Q: The target is a bacterial ASCH domain-containing protein, with this sequence: MPHNAPVRNPLDLSMGRFKEIETRSWKTNFTGRVAVHASKGFPKWAREFAEAERALGRIPARLPFGAIIGFVTIIGMRMTDDLAPQITAIEKLYGDYSPGRWGWMLCDAEPFPDNRIIPCRGSLGLWNVPAELGLRE

The starting minibinder is: DEDESEAEKARRTWRLMKRNMKHFVRDALRLIRQLQRASEGEKRRVRRKIRRLFEKFRREMRALDLNTGDVDDLLEAWMEAVNKM

This is the structural model for those sequences.
């Protein structure tokens, strides 16, 4: 089964929940289960937020980067123009709800325990995870 | 065009919200690190600074006329953790 992994903001994991909406400048017609890849880079404020959470003892000392960290289901696409009036302040922090972008609607998140996380390089967009990595749903 | 004016207003609100969060996270992290290093005699003063920062941030976010229930939840959880340090 092909597994495509959108980049996830590590802050979702630190708060004990996956986001229900991932904002992107582009959309896909794909719906279904995808692996989630956490890229090595994320913005300074997100890194500082994670450091604060770690210092408060609310997340583990180590955050997974450059790895497949779980699964999520893509169930639809909505324009950010339609979503923004309904999104709370914290939810807007986790994304970019500027007009003309797309909200990727997500459900059924499955974060991996540490021993299941798979280090690997990511790619842009949705991509197939090589079978030799042993990813199972 | 009236639709473009609504879009411009939304972009401005989003930018302000994000700026407030960036400043809050930076300032909160600095104070939390100070609390980690503080002697027992200093901890009460540092917690008081943290409380004032959290209250200021709550007011700033409410002023943007946004749904801020998540902000209250976050700050309650963070203050609980701060009090245990």
């Amino acid at each position: 089964m092909p597994h495509n992994a959108p980049v996830r903001n590590p802050l979702d994991l630190s708060m004990g929940r996956f986001k229900e909406i991932e904002t992107r400048s582009w959309k896909t017609n794909f719906t279904g289960r995808v692996a989630v890849h956490a890229s090595k880079g994320f913005p300074k404020w997100a890194r500082e937020f994670a450091e604060a959470e770690r210092a408060l003892g609310r997340i583990p000392a180590r955050l997974p980067f450059g790895a497949i960290i779980g699964f999520v289901t893509i169930i639809g696409m909505r324009m950010t123009d339609d979503l923004a009036p309904q999104i709370t302040a914290i939810e807007k922090l986790y994304g970019d709800y500027s007009p003309g972008r797309w909200g990727w609607m997500l459900c059924d998140a499955e974060p991996f325990p540490d021993n299941r996380i798979i280090p690997c390089r990511g790619s842009l967009g949705l991509w197939n995870v090589p079978a030799e990595l042993g990813l199972r749903e | 065009d009236e639709d473009e004016s609504e879009a411009e207003k939304a972009r401005r609100t989003w930018r302000l919200m994000k700026r407030n969060m960036k400043h809050f996270v930076r300032d909160a992290l600095r104070l939390i690190r100070q609390l980690q290093r503080a002697s027992e005699g200093e901890k009460r003063r540092v917690r008081r600074k943290i409380r004032r920062l959290f209250e200021k941030f709550r007011r700033e976010m409410r002023a943007l006329d946004l749904n801020t229930g998540d902000v209250d939840d976050l700050l309650e959880a963070w203050m609980e953790a701060v009090n245990k340090m």

A: All structures and binding outcomes here are computed predictions, not measurements.

Q: Would A7E+K22Q+V25I+L74P tighten or loosen the grip on the target?

A: Neither, by prediction, so the starting design stays. In the binder's first helix, Glu7 still meets the target's Pro99, Gln22 its Trp45, and Ile25 its Glu48 and Phe49. In the third helix, position 74 trades the target's Phe49 for Ile90. Proline usually strains a helix, but no net cost shows here.

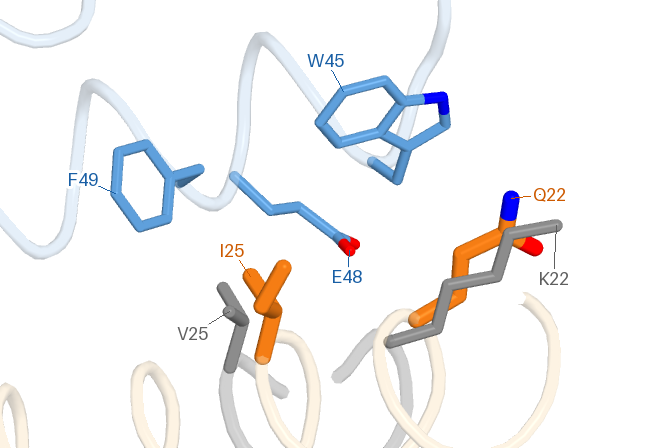
V25I and K22Q near the target's Trp45, Glu48 and Phe49, with old side chains gray, new ones orange and target residues blue. Dashes in these pictures mark polar contacts in a single prediction; the discussion ignores those that don't recur across predictions.

Q: If L29I+I32T+D70E+M85R were built, would it beat the starting design?

A: Probably not; it is predicted to fall far short, with no reliable bound arrangement. The binder's Leu29 had rested on the target's Glu48, Glu51 and Ala52, Ile32 on Leu56, and Asp70 had hydrogen-bonded to Thr88, while Met85 only grazed the surface. Several contacts are disturbed together, so the cause is unclear.

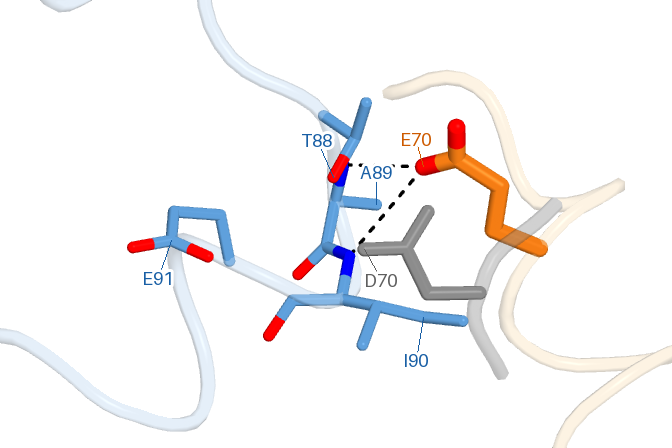
D70E with the target's Thr88, Ala89, Ile90 and Glu91.

Q: Claim: W14R+F57W and the starting design bind about equally. True or false?

A: False; the variant is predicted to bind better and becomes the best design so far. The binder's Trp14 lay against the target's Lys92, Asp96 and Tyr97. Arg14 instead forms a salt bridge with Asp96 and a hydrogen bond to the Gly95 backbone, plausibly suiting this polar loop. In the second helix, Trp57 reaches the target's Ile90, where Phe57 had no lasting contact. Either substitution could be responsible.

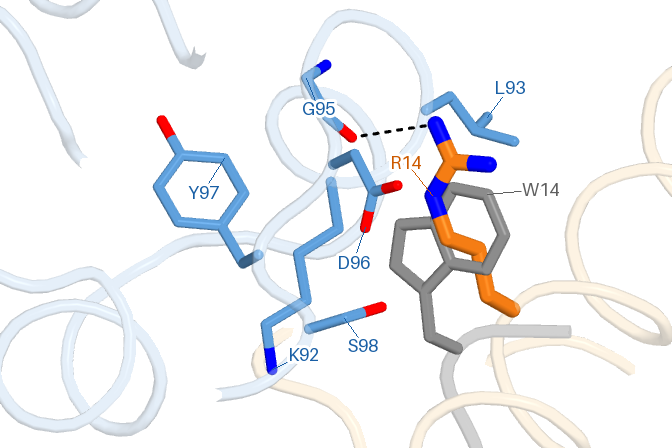
W14R beside the target's Lys92, Gly95, Asp96 and Tyr97.

Q: Would R14K+A81E hurt the binder's grip?

A: No, predicted binding holds steady, and the variant is not kept. The binder's Lys14 loses the Asp96 salt bridge but hydrogen-bonds to the target's backbone at Lys92 and Gly95. Glu81, in the third helix, adds the target's Arg58 to its Leu56 contact. That salt bridge may be dispensable, unless the other changes offset its loss.

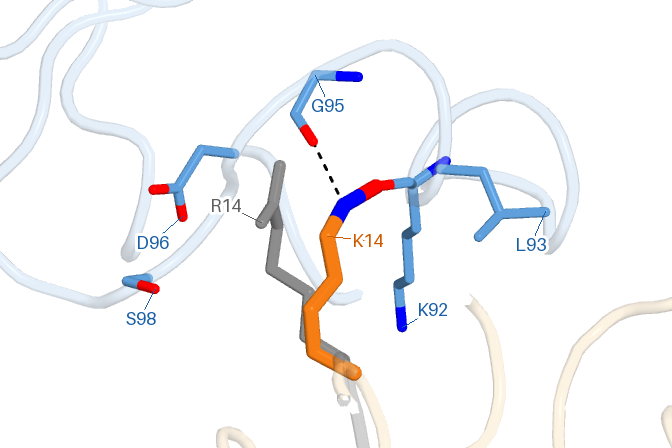
R14K near the target's Lys92, Gly95 and Asp96.

Q: True or false: compared with the best design so far, L16K+R26K+L66V+A81L changes binding very little.

A: False; predicted binding improves, and all four substitutions carry forward. The binder's Leu81 covers the target's Leu56 and Arg58, where alanine reached only Leu56. Position 16 stays off the interface, position 26 still just brushes the target's Glu48, and loop residue 66 eases away from its Ala89. Extra nonpolar packing at 81 is a possible reason, though it is not isolated.

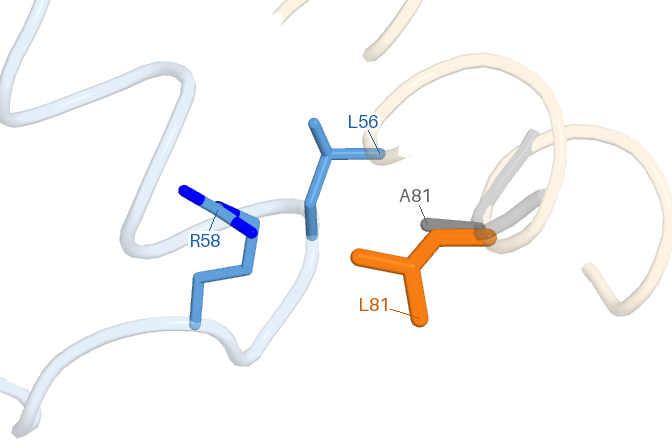
A81L with the target's Leu56 and Arg58.

Q: Does L29I+R33L+N67P+M85N tighten or loosen the grip?

A: It is predicted to loosen it greatly, leaving no dependable pose. Leu33 cannot make the salt bridge that the binder's Arg33 had with the target's Glu51. Pro67 lacks a backbone NH, which could break the loop's backbone hydrogen bond with the target's Ala89. L29I also appeared in the earlier variant without a pose, but never alone.

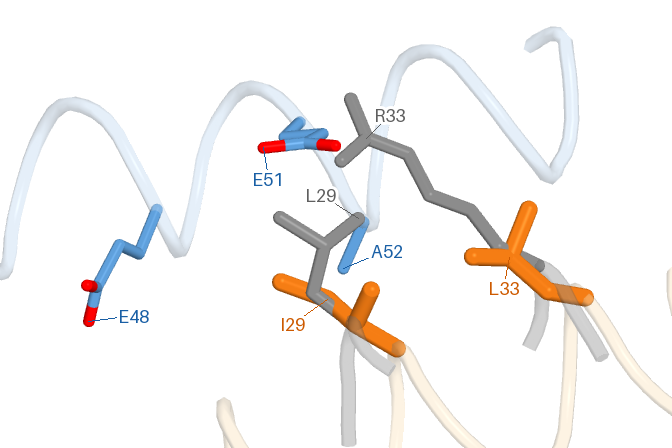
L29I and R33L by the target's Glu48, Glu51 and Ala52.

Q: Suppose A7G+K26H+L81F+V82L were built. Would it outdo the best design so far?

A: Probably not; predicted binding is much weaker. The binder gains contacts: His26 hydrogen-bonds to the target's Glu48, Phe81 extends to Gly57, and Leu82 settles on Leu56. But Gly7 lets go of the target's Pro99, and the binder's Arg14 loses its hold on Lys92, Gly95 and Asp96. Those losses may outweigh the gains.

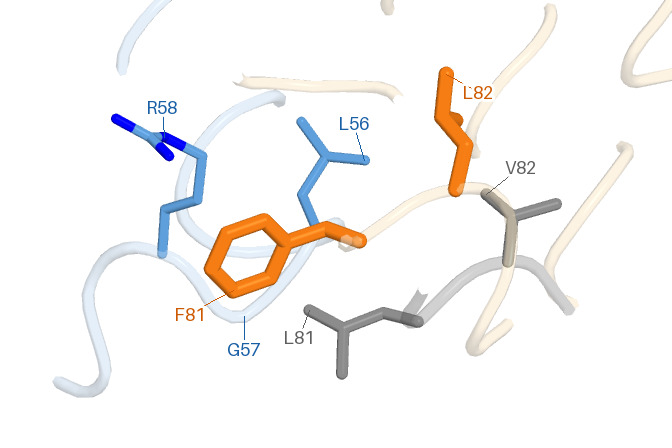
L81F and V82L beside the target's Leu56, Gly57 and Arg58.

Q: Claim: M21I+D70Y binds about as well as the best design so far. True or false?

A: False; it is predicted to bind far worse. The binder's Asp70, in the third helix, hydrogen-bonded to the target's Thr88 and the backbone of Ala89, Ile90 and Glu91. A small carboxylate suits such a cluster of donors. Tyr70 gives up these bonds and lies against the target's Met15, Ile90 and Tyr94. Meanwhile Ile21 keeps the target's Leu93 but loses Trp45 and Phe49, which flexible methionine reached. Both losses could matter.

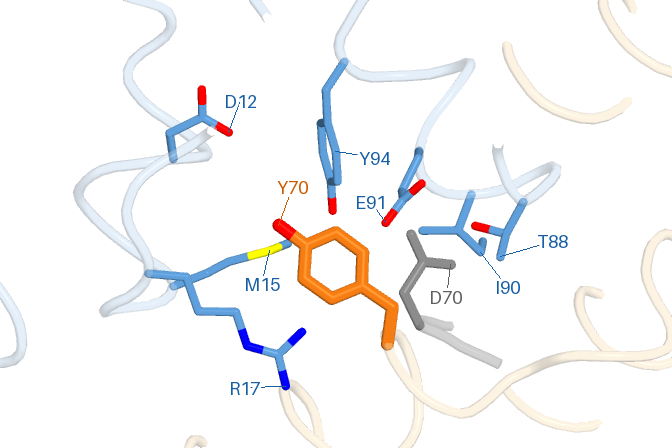
D70Y among the target's Met15, Thr88, Ile90, Glu91 and Tyr94.

Q: Would V66I+W78Y harm binding?

A: Yes, the prediction is a large loss. The binder's Trp78, in the third helix, spanned the target's Phe49, Ala52, Glu53, Leu56 and Arg58. Tyr78 retains the hydrogen bond to Glu53 but misses Phe49 and Ala52, and the binder's Leu74 also leaves Phe49. Ile66 sits more firmly on the target's Ala89. The smaller ring probably underfills this nonpolar patch.

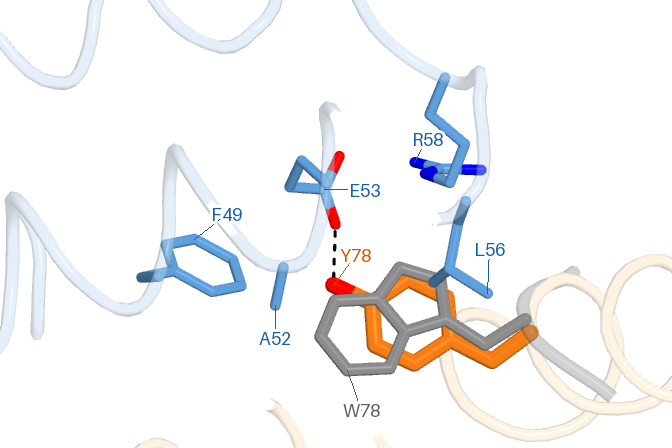
W78Y with the target's Phe49, Ala52, Glu53, Leu56 and Arg58.

Q: True or false: I32V+N67K makes little difference relative to the best design so far.

A: False; predicted binding deteriorates. The binder's Val32 keeps the target's Leu56 and adds Ala55. In the loop, Lys67 preserves asparagine's contact with the target's Thr88 and its backbone bond to Ala89. These contacts do not explain the decline.

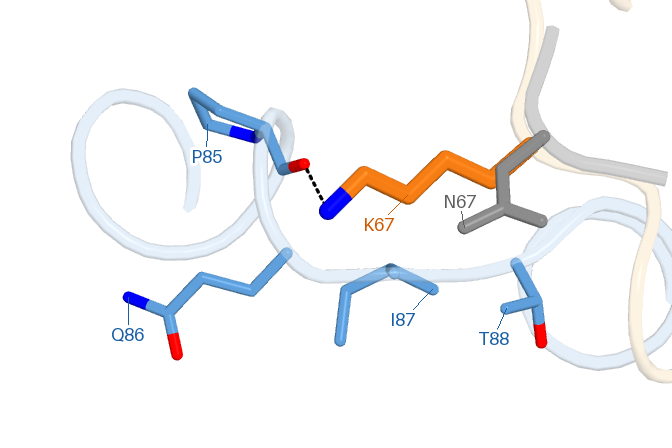
N67K near the target's Gln86, Ile87 and Thr88.

Q: Would K26L+L29Y+L81Q+V82I make the grip tighter or looser?

A: Much looser, by prediction. The binder's Leu26 now lies on the target's Lys44 and Glu48, Tyr29 keeps leucine's partners, Gln81 loses Arg58, and Ile82 still only skims Leu56. Farther off, the binder's Ala7 leaves the target's Pro99 and Arg14 loses its backbone bonds. The bulkier Tyr29 might be displacing the first helix.

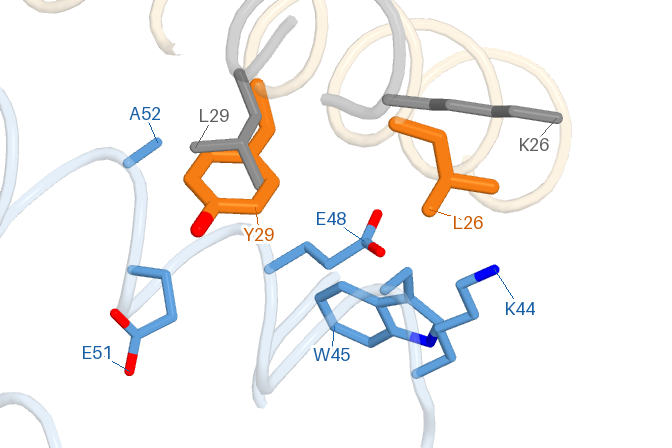
L29Y and K26L beside the target's Lys44, Glu48, Glu51 and Ala52.

Q: Assuming A7S+K18R+R33E+L74M were built, would it beat the best design so far?

A: Probably not; it is expected to trail by a wide margin. The binder's Glu33 loses arginine's salt bridge with the target's Glu51, and the like charges may repel. Ser7 no longer holds the target's Pro99. Arg18 keeps its Leu93 contact, and Met74 keeps Phe49 and Ile90. The charge reversal is a natural suspect, though not tested alone.

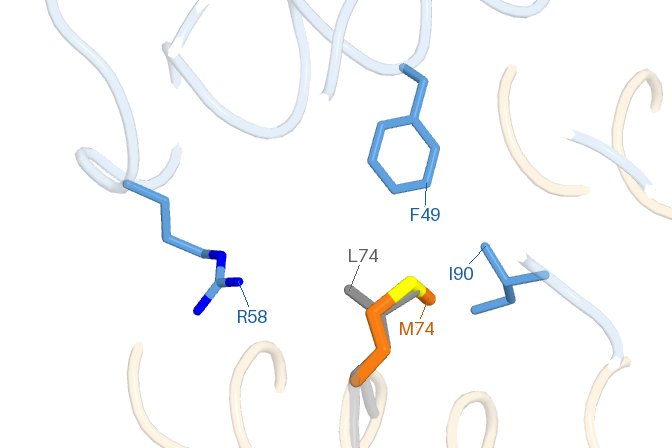
L74M with the target's Phe49, Arg58 and Ile90.

Q: Claim: M17I+Q36M+L74V+V82D and the best design so far are about equal binders. True or false?

A: False; predicted binding is far worse, with no credible placement on the target. The binder's Met17 had touched the target's Ala89, Lys92 and Leu93, Gln36 had hydrogen-bonded to the Ala55 backbone, and Leu74 had bridged Phe49 and Ile90. Isoleucine and valine have less reach, methionine cannot donate that bond, and Asp82 puts a charge near the target's Leu56. Any of these might contribute.

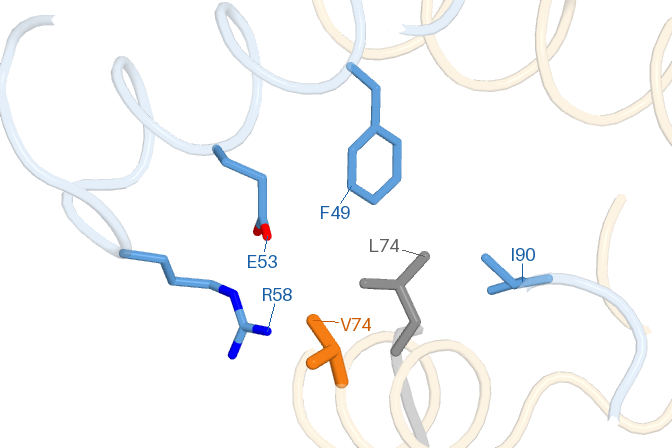
L74V laid onto the earlier design's pose, near the target's Phe49, Glu53, Arg58 and Ile90.

Q: Would E6D+K18L+W57F+L81A weaken the hold on the target?

A: No, it is expected to stay about level, so the best design so far stands. The binder's Phe57 gives up the target's Ile90, and Ala81 gives up Arg58. Leu18 adds the target's Trp45 to Leu93, while Asp6 stays away. Two earlier substitutions are thus reversed without net cost, so either they matter little or new contacts, such as the binder's Met21 on Ile90, compensate.

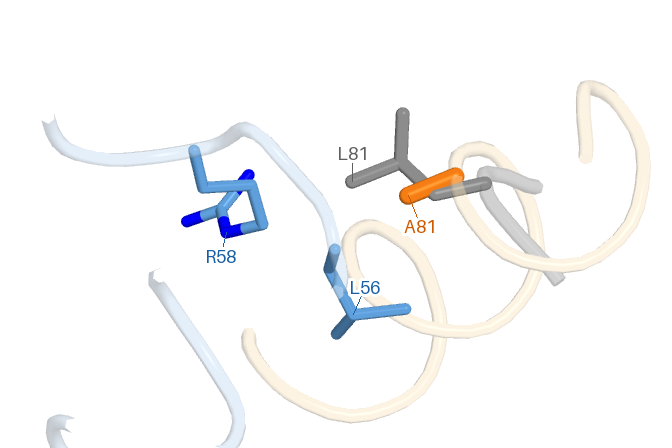
L81A with the target's Leu56 and Arg58.

Q: True or false: R14Y+K22L+L29Y+L81I leaves binding nearly unchanged.

A: False; predicted binding declines. The binder's Tyr14 lies along the target's Lys92 and Asp96 to Ser98, bonding to the Tyr97 backbone, while Lys18 takes over arginine's backbone bonds. Tyr29 shifts from the target's Glu48 toward Ala55. Leu22 and Ile81 keep their predecessors' partners. The binder's Ala7 loses Pro99, and Met17 loses Ala89 and Leu93, so the first helix may be seated less well.

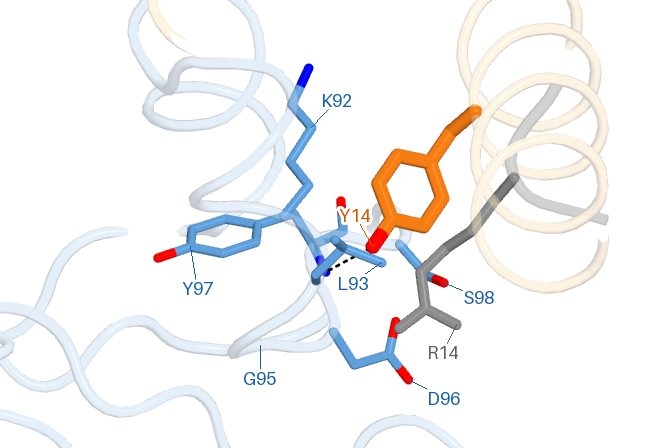
R14Y beside the target's Lys92, Asp96, Tyr97 and Ser98.

Q: Would D3G+T13V+K18I+V25A tighten or loosen the grip?

A: Tighten it, by prediction, and this variant is kept. The binder's Ala25 sits against the target's Trp45 and Phe49, where valine met Glu48 and Phe49. Ile18 only brushes the target's Trp45 and Leu93, and positions 3 and 13 have no lasting contact. The binder's Arg14 moves a backbone bond from Gly95 to Leu93. A smaller residue at 25 may let the helix nestle against the aromatic rings, but its effect is not isolated.

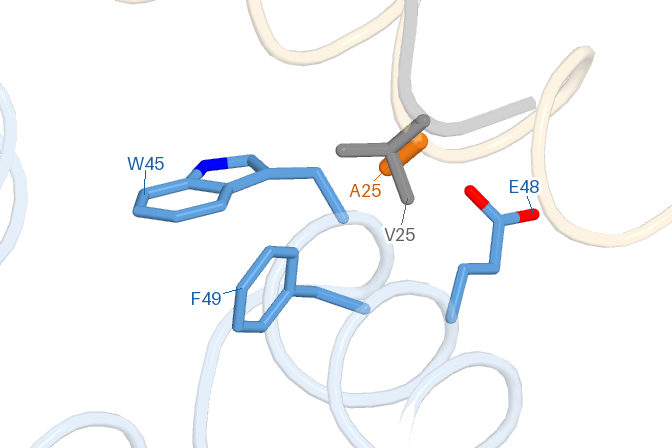
V25A with the target's Trp45, Glu48 and Phe49.

Q: Which design is best overall?

A: That last variant, which is predicted to bind far better than the start, with a confidently modelled interface. It carries D3G+T13V+W14R+L16K+K18I+V25A+R26K+F57W+L66V+A81L: DEGESEAEKARRVRRKMIRNMKHFAKDALRLIRQLQRASEGEKRRVRRKIRRLFEKWRREMRALDVNTGDVDDLLEAWMELVNKM

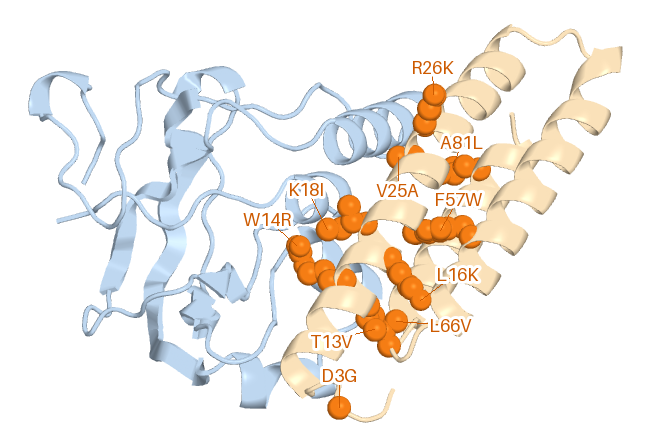
The final complex, with the target pale blue, the binder pale orange and side chains that differ from the start as orange spheres.

Q: What does this target want from a binder?

A: The predictions favor nonpolar coverage of the target's Trp45, Phe49, Leu56, Ile90 and Leu93. The binder supplies it with flexible Met17 and Met21, small Ala25, aliphatic Leu29, Ile32, Val71 and Leu74, and the broad ring of Trp78, which also hydrogen-bonds to Glu53.

Around that core, they favor polar anchors on the binder: a positive residue at 14 for the target's backbone around Lys92, Arg33 opposite Glu51, the backbone of residue 67 paired with Ala89, and Asp70 against Thr88 through Glu91. Binder positions 57 and 81 appear more forgiving.

They lean against replacing the binder's Asp70 or Leu29, shrinking Trp78, removing the positive charge at 33, or letting the first helix slip off the target's Pro99. Since substitutions always came in groups, each of these preferences is an inference.